Nanobody substitutions at an acylphosphatase surface

The nanobody covers a patch of acylphosphatase where a short loop runs into the start of a helix, with other loops on either side. This surface offers exposed backbone, aromatic rings, a leucine and several arginines. All structures here are computed, and every effect on binding is a model's judgment of the interface, with nothing measured.

Target sequence: MCRAHVTVRGRVQGVAFRYFTKEKANSLGVKGWVRNLPDGRVECELEGRVDAVKSLIDFLREGPRLAKVTGLDVEWLEYSGRYNDFRIVF

Starting binder sequence: EVQLVESGGGLVQPGGSLRLSCAASGGTFSDSVMGWFRQAPGKEREFVAAISVADGRTAYADSVKGRFTISADNSKNTAYLQMNSLKPEDTAVYYCAKFDEYDNVDWGQGTLVTVSS

A model of the two together, with the target as the first chain:
């Protein structure tokens, strides 16, 4: 079990990015949240099994097909146990 | 309230063509992302195509590239899926999706496409 804080750079807003992130997280059993930042980035926190969180990060690095991901930053954190679902937040 | 009405599904022979339409009402069409998804019996719903209505950018699943074309007509609040060179594996219920500026999704009722000799 692990937790990651991730920021995604590029053309990543207005391309259904948060929807596809939530769908992928649910399919992998990853908990946490995703949101748009005012500066154009997407920010999320991902918590779950290490292999599932890494798989979701791989998905985010590629991005949904309409998006153009140019960069991604990952900060690994201690597992918190605070999340019971995955949500789009604002 | 957003409502999406798909039409254009039906029975077609392999190699044939169909054009699906998705008429949207409610919300703002010009700022939306319109998409097509499909679900075959016993399978998960899968992405087919999407278009950003504002800038016309498109994306396709690998399985349909070169055969399907998504388009949008802002004056009619309608998205289209032109399906050419249809194969039996394209048989599915096709769903229209509309994503708003908050990435909330609305779904249509689905239209059945059957590709069979």
């Amino acid at each position: 079990m692990c937790r990651a804080h991730v920021t995604v750079r590029g053309r990543v807003q207005g391309v259904a990015f948060r929807y596809f992130t939530k769908e992928k997280a649910n399919s992998l059993g990853v908990k946490g949240w995703v949101r748009n930042l005012p500066d154009g980035r997407v920010e999320c926190e991902l918590e779950g099994r290490v292999d599932a969180v890494k798989s979701l990060i791989d998905f985010l690095r590629e991005g949904p097909r309409l998006a153009k991901v140019t960069g991604l930053d990952v900060e690994w954190l201690e597992y918190s146990g605070r999340y019971n679902d995955f949500r789009i937040v604002f | 309230e957003v409502q999406l009405v798909e039409s254009g599904g039906g029975l077609v022979q392999p190699g044939g063509s169909l054009r699906l339409s998705c008429a949207a009402s409610g919300g703002t069409f010009s700022d939306s992302v319109m998409g097509w998804f499909r679900q075959a019996p016993g399978k998960e719903r899968e992405f087919v195509a999407a278009i950003s209505v504002a800038d016309g950018r498109t994306a396709y699943a690998d399985s349909v590239k070169g055969r399907f074309t998504i388009s949008a007509d802002n004056s009619k609040n309608t998205a289209y899926l032109q399906m050419n060179s249809l194969k039996p594996e394209d048989t599915a219920v096709y769903y229209c999706a509309k994503f708003d500026e908050y990435d909330n999704v609305d779904w249509g009722q689905g239209t059945l496409v059957t590709v069979s000799s």

At the start, the binder's CDR3 loop lies against the helix. Its Asp103 forms a salt bridge with target Arg18, while its Phe99 and Val105 rest on target Tyr19. The binder's Val33, Ala50 and Ala59 gather around target Leu66. Each design is compared with the parent sequence, the best so far, and substitutions carry forward only where stated.

What does R57W/Y102V/D103Q do to the starting binder?

Prediction: It is expected to hurt. The binder shifts to another pose, with CDR2 position 57 leaving target Arg11 for a patch including Phe20, Phe59 and Pro64. In CDR3, Val102 and Gln103 make no steady contact, giving up the hold on target Arg18 and Phe90. That loss may outweigh the tryptophan's new packing.

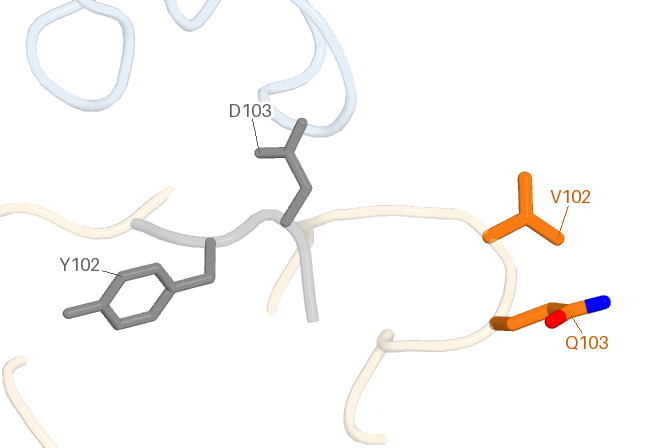
D103Q/Y102V with the old binder laid onto the new pose, old side chains gray and new ones orange; target residues, blue in other close-ups, are too distant to draw. In every panel, a dashed line is a polar contact in that particular model; the text counts only contacts that most of the models share.

How does V33T fare in CDR1?

Prediction: This substitution is expected to hurt greatly. Val33 lies against target Leu66, and with threonine the binder cannot be placed reliably. The two side chains have similar shapes, so the likely cost is putting a hydroxyl into a nonpolar contact.

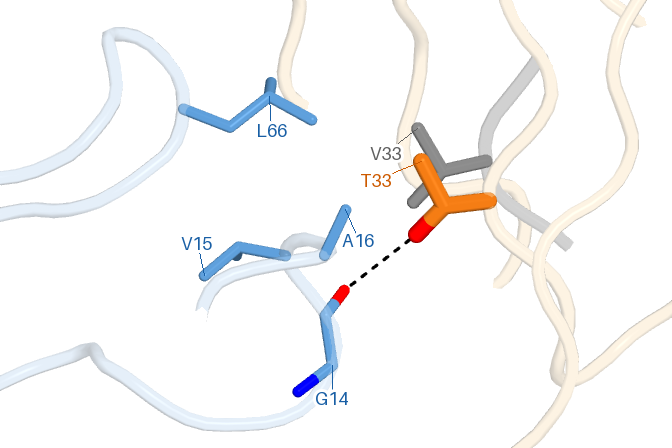
V33T with target Gly14, Val15, Ala16 and Leu66.

What follows from R57A/F99L?

Prediction: The pair is expected to hurt badly. Alanine removes a positive charge near target Arg11 but also the side chain packed against it, while leucine replaces the ring covering target Ala16 and Tyr19. No dependable pose emerges, and neither substitution can be blamed alone.

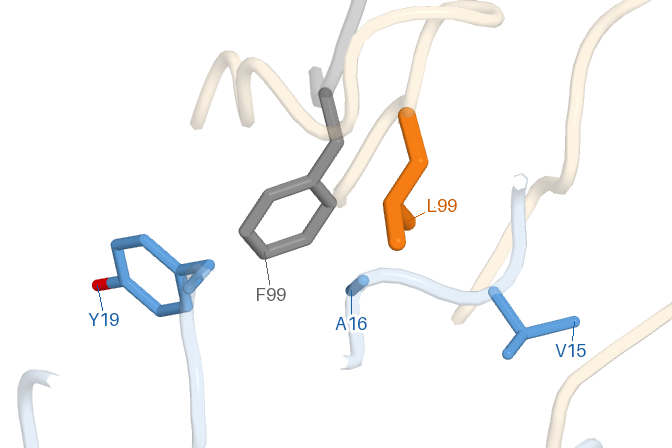
F99L with target Val15, Ala16 and Tyr19.

What happens with S52F/R57W in CDR2?

Prediction: This design is expected to hurt considerably. Ser52 only grazes target Leu66, and the binder's Arg57 leans on target Arg11. With large rings at both positions the pose becomes uncertain, perhaps through crowding.

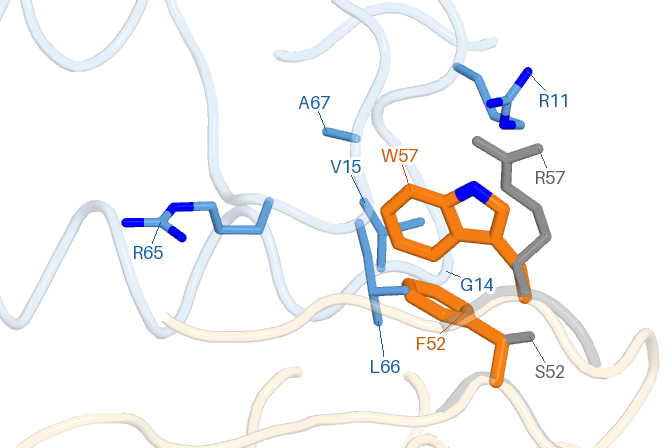
R57W/S52F laid onto the parent's pose, with target Arg11, Val15, Arg65 and Leu66.

And S52V by itself?

Prediction: It is expected to help. Valine packs against target Leu66, which serine hardly reached, although the binder's Val33 loses its own contact with that leucine. A compact nonpolar side chain plausibly suits this surface better than a hydroxyl. S52V enters the parent sequence.

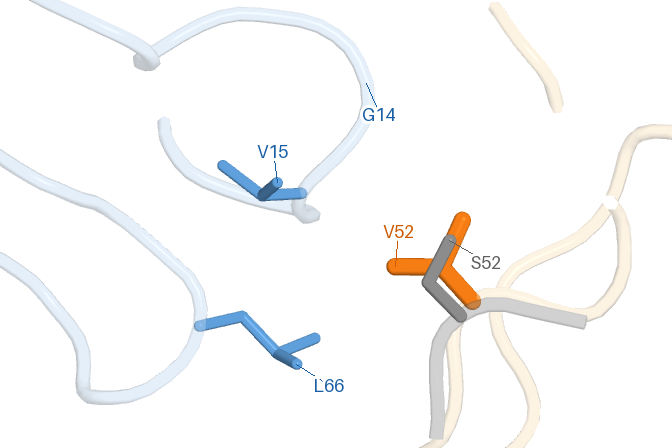
S52V with target Gly14, Val15 and Leu66.

How does V52F/Y102I/D103I compare with that parent?

Prediction: The combination is expected to hurt severely. It enlarges the side chain at target Leu66, removes the ring at target Phe90, and takes away the carboxylate that pairs with target Arg18 and hydrogen-bonds to the Phe17 and Arg18 backbone. Any of these could explain why no convincing pose remains.

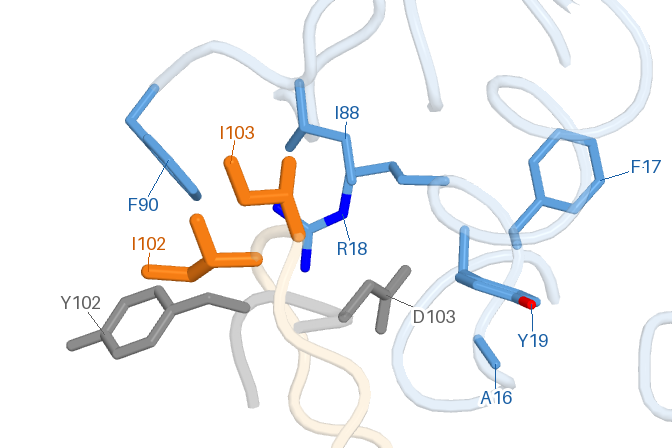
D103I/Y102I laid onto the parent's pose, with target Ala16 through Tyr19, Ile88 and Phe90.

What is the effect of V52S/R57Y/Y102D?

Prediction: Together they are expected to hurt a great deal. Tyr57 packs against target Arg11 and Leu66, and Asp102 still meets target Phe90 while making a backbone hydrogen bond to Arg18. Ser52, however, merely brushes target Arg11 and Leu66. Undoing the valine probably contributes, but the contacts do not explain so large a drop.

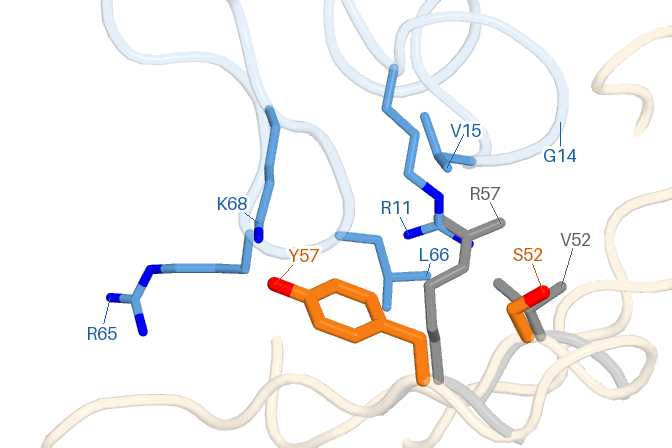
R57Y/V52S with target Arg11, Val15, Arg65 and Leu66.

What does D103Y do alone?

Prediction: It is expected to hurt sharply, leaving no trustworthy pose. Asp103 sits at the start of the target helix, bonding to the backbone of Phe17 and Arg18 and pairing with the Arg18 side chain. A helix's first turn has free NH groups that favor a small, negatively charged partner, a role that bulky, neutral tyrosine presumably cannot fill.

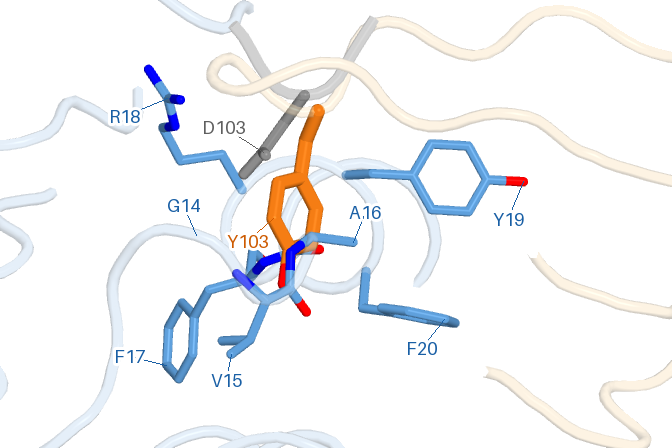
D103Y laid onto the parent's pose, with target Gly14 through Phe20.

How does CDR3 respond to F99S/Y102E/V105T?

Prediction: These substitutions are expected to hurt heavily. The original side chains pack against target Ala16, Tyr19 and Phe90, and every replacement is more polar. The binder no longer settles into a reliable position, consistent with a collective loss of nonpolar packing.

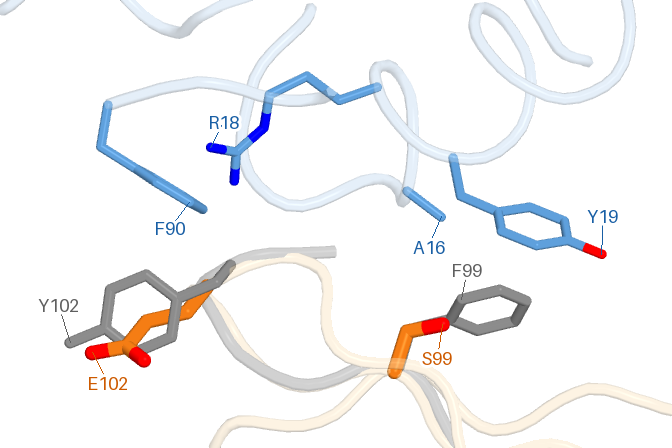
Y102E/F99S laid onto the parent's pose, with target Ala16, Arg18, Tyr19 and Phe90.

What about D55E/V105T?

Prediction: This pair is expected to hurt greatly. In CDR2, Glu55 just reaches target Arg11 where aspartate had no steady contact, and in CDR3, Thr105 stays on target Tyr19. The binder even gains a hydrogen bond from its Arg57 to the target Leu66 backbone, and packing from its Trp107 on target Tyr19. The contacts leave this result unexplained.

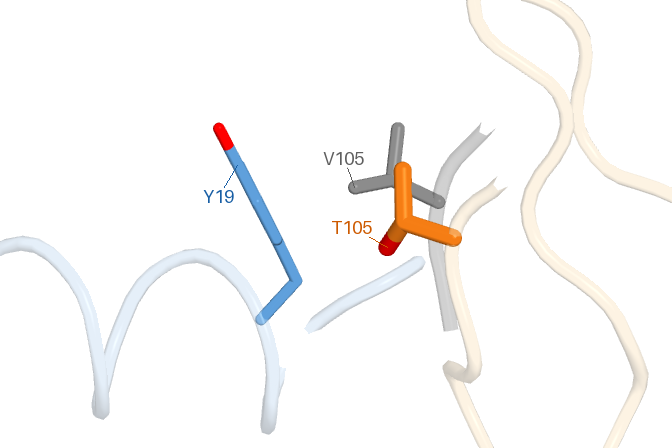
V105T with target Tyr19.

Where does R57T/E101R/V105P lead?

Prediction: The set is expected to help. Thr57 hydrogen-bonds to target Arg11, replacing an arginine that held like charges close together. Arg101 keeps the backbone hydrogen bond to target Arg18, Pro105 keeps the packing on target Tyr19, and the binder's Val33 now meets target Val15. Less repulsion and a stiffer CDR3 are both plausible reasons, though neither is isolated. All three substitutions join the parent sequence.

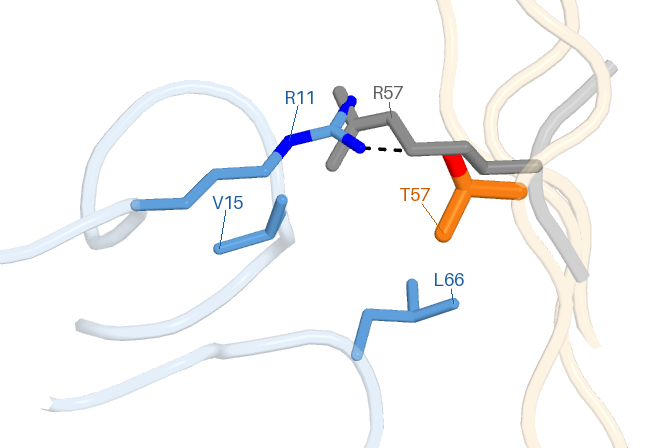
R57T with target Arg11, Val15 and Leu66.

What does Y102W/D103Q do to this parent?

Prediction: It is expected to hurt badly, and the pose becomes unreliable. Tryptophan enlarges the ring that lay on target Phe90, while glutamine cannot keep the salt bridge with target Arg18. The lost charge fits the D103Y result, though tryptophan may share the blame.

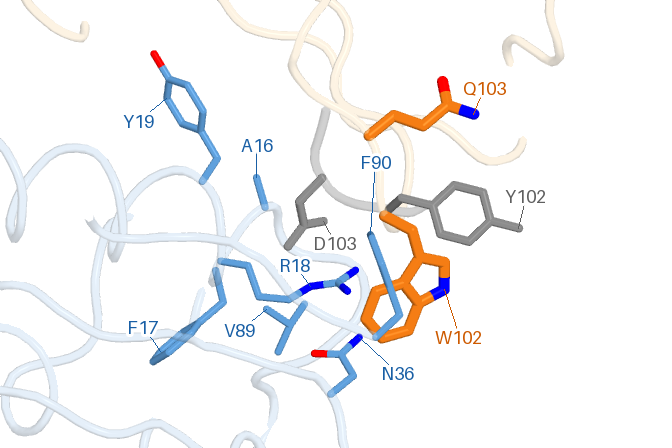
D103Q/Y102W laid onto the parent's pose, with target Ala16 through Tyr19 and Phe90.

How does F99D fare?

Prediction: This substitution is expected to hurt severely. Phe99 covers target Ala16 and Tyr19, whereas aspartate only skims target Gly14 in an altered pose. A short, charged side chain seems a poor substitute for the ring's broad nonpolar face.

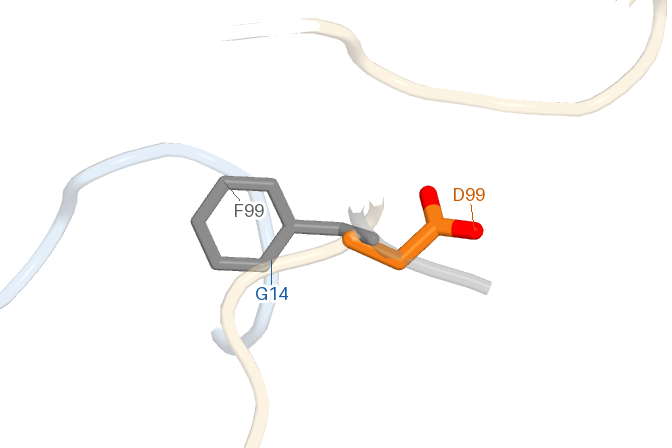
F99D with target Gly14, the old binder laid onto the new pose.

What comes of V52L/T57N/D103E?

Prediction: Although each substitution is conservative, the design is expected to hurt greatly. Glu103 keeps the salt bridge with target Arg18 and bonds to the target backbone from Ala16 through Tyr19. Leu52, however, only grazes target Leu66, and Asn57 loses the hydrogen bond to target Arg11. The longer side chains may keep CDR2 from seating closely, even with CDR3 engaged.

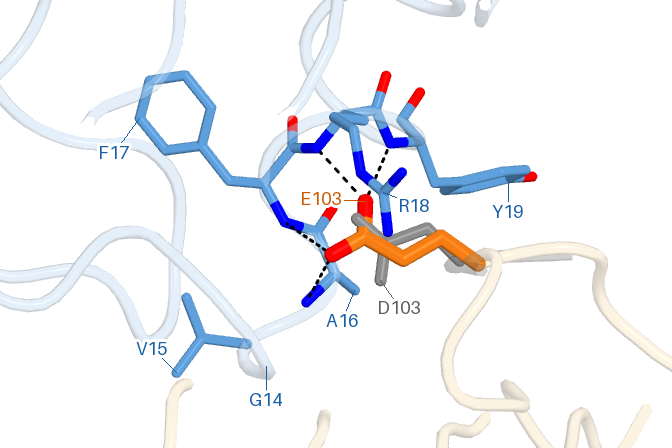
D103E with target Gly14 through Tyr19.

What happens with A59M in CDR2?

Prediction: Methionine is expected to hurt substantially. It retains alanine's contacts with target Arg65 and Leu66 and adds Pro64. Meanwhile the binder's Phe47, Ala50 and Thr57 lose their packing on target Arg65, Leu66 and Arg11, respectively. The larger side chain appears to prop its neighbors away from the surface.

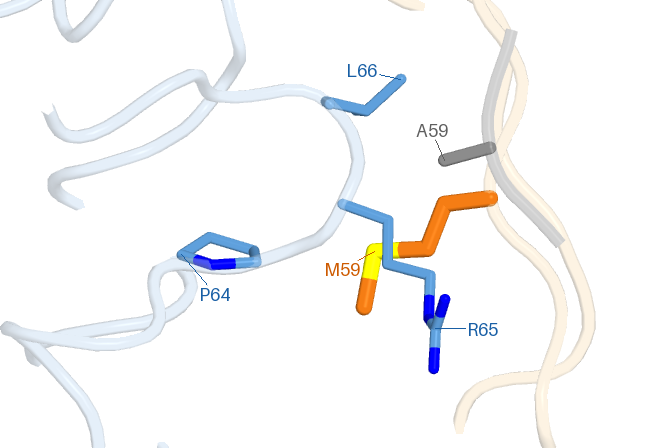
A59M with target Pro64, Arg65 and Leu66.

How does F99Y/Y102W compare with the parent sequence?

Prediction: The pair is expected to hurt a great deal. It adds a hydroxyl to the ring on target Ala16 and Tyr19 and enlarges the ring on target Phe90. No clear pose results, suggesting that aromatic character alone is insufficient at one or both positions.

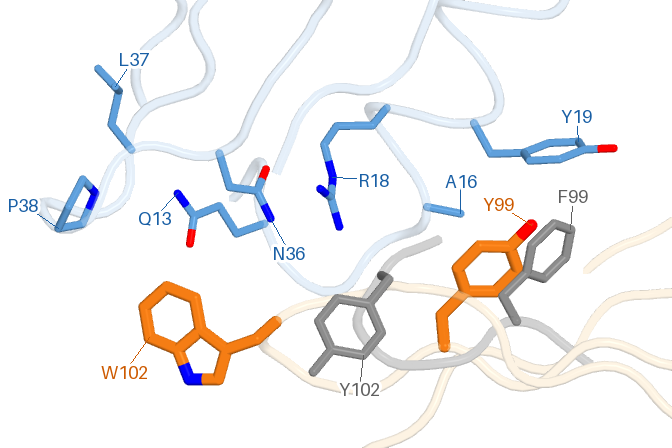
F99Y/Y102W with target Gln13, Ala16, Arg18, Tyr19 and Asn36.

What is the effect of D55N?

Prediction: It is expected to make little difference. In this parent, Asp55 forms a salt bridge with target Arg11. Asparagine makes no lasting contact, and the binder's Thr57 also lets go of that arginine. These interactions may be worth little because water competes for them. The parent sequence keeps Asp55.

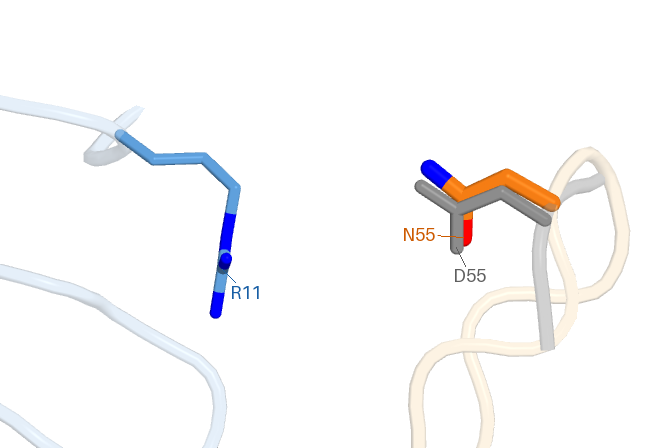
D55N with target Arg11.

What does D31T/N104L do?

Prediction: This design is expected to help. Position 31 in CDR1 has no steady target contact before or after. In CDR3, Leu104 lightly touches target Ile88 and Phe90, where asparagine had no steady partner. Leucine suits those nonpolar neighbors, but so faint a contact hardly explains the gain, and neither substitution is tested alone. Both are kept.

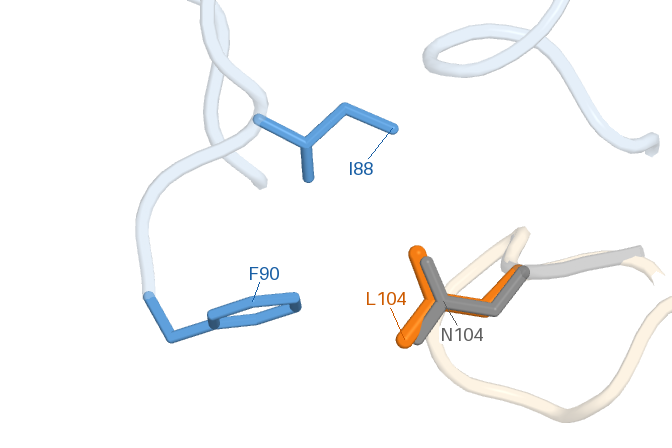
N104L with target Ile88 and Phe90.

The best design overall carries D31T/S52V/R57T/E101R/N104L/V105P. Its interface is modelled with confidence, and it is predicted to bind far better than the start.

Final binder sequence: EVQLVESGGGLVQPGGSLRLSCAASGGTFSTSVMGWFRQAPGKEREFVAAIVVADGTTAYADSVKGRFTISADNSKNTAYLQMNSLKPEDTAVYYCAKFDRYDLPDWGQGTLVTVSS

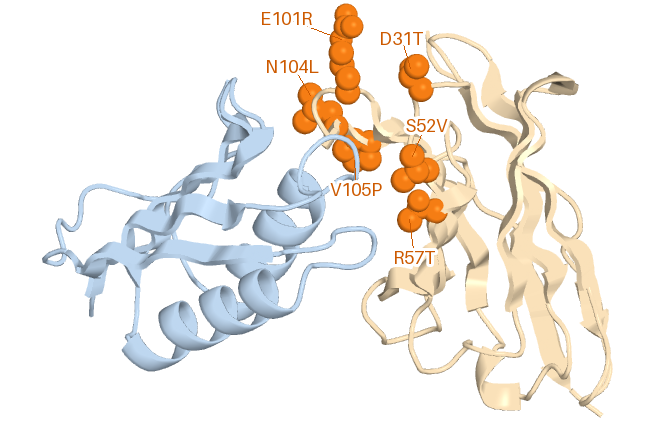
The whole final complex, with the target pale blue, the binder pale orange and side chains that differ from the start as orange spheres.

At the target helix, the predictions favor a binder with Asp103, whose short acidic side chain meets both the backbone and Arg18, and Phe99, whose ring covers target Ala16 and Tyr19. Around them, the binder's Tyr102 rests on target Phe90, its Pro105 and framework Trp107 on target Tyr19, and its framework Phe37 and Phe47 on target Phe20.

Around target Leu66, they favor compact nonpolar binder residues: valine at 33 and 52, and alanine at 59, alongside the unvaried Ala50. Near target Arg11, the best design has neutral Thr57, although polar contacts with that arginine appear dispensable. The binder's Thr31, Thr57, Arg101, Leu104 and Pro105 are supported only in combinations.

The predictions argue against a hydroxyl at binder position 33, a long side chain at 59, a charge in place of the ring at 99, and loss of the carboxylate at 103. Designs with residues larger than valine at 52, aromatic rings at 57 or replacements for Tyr102 also fare poorly, though always in company with other substitutions.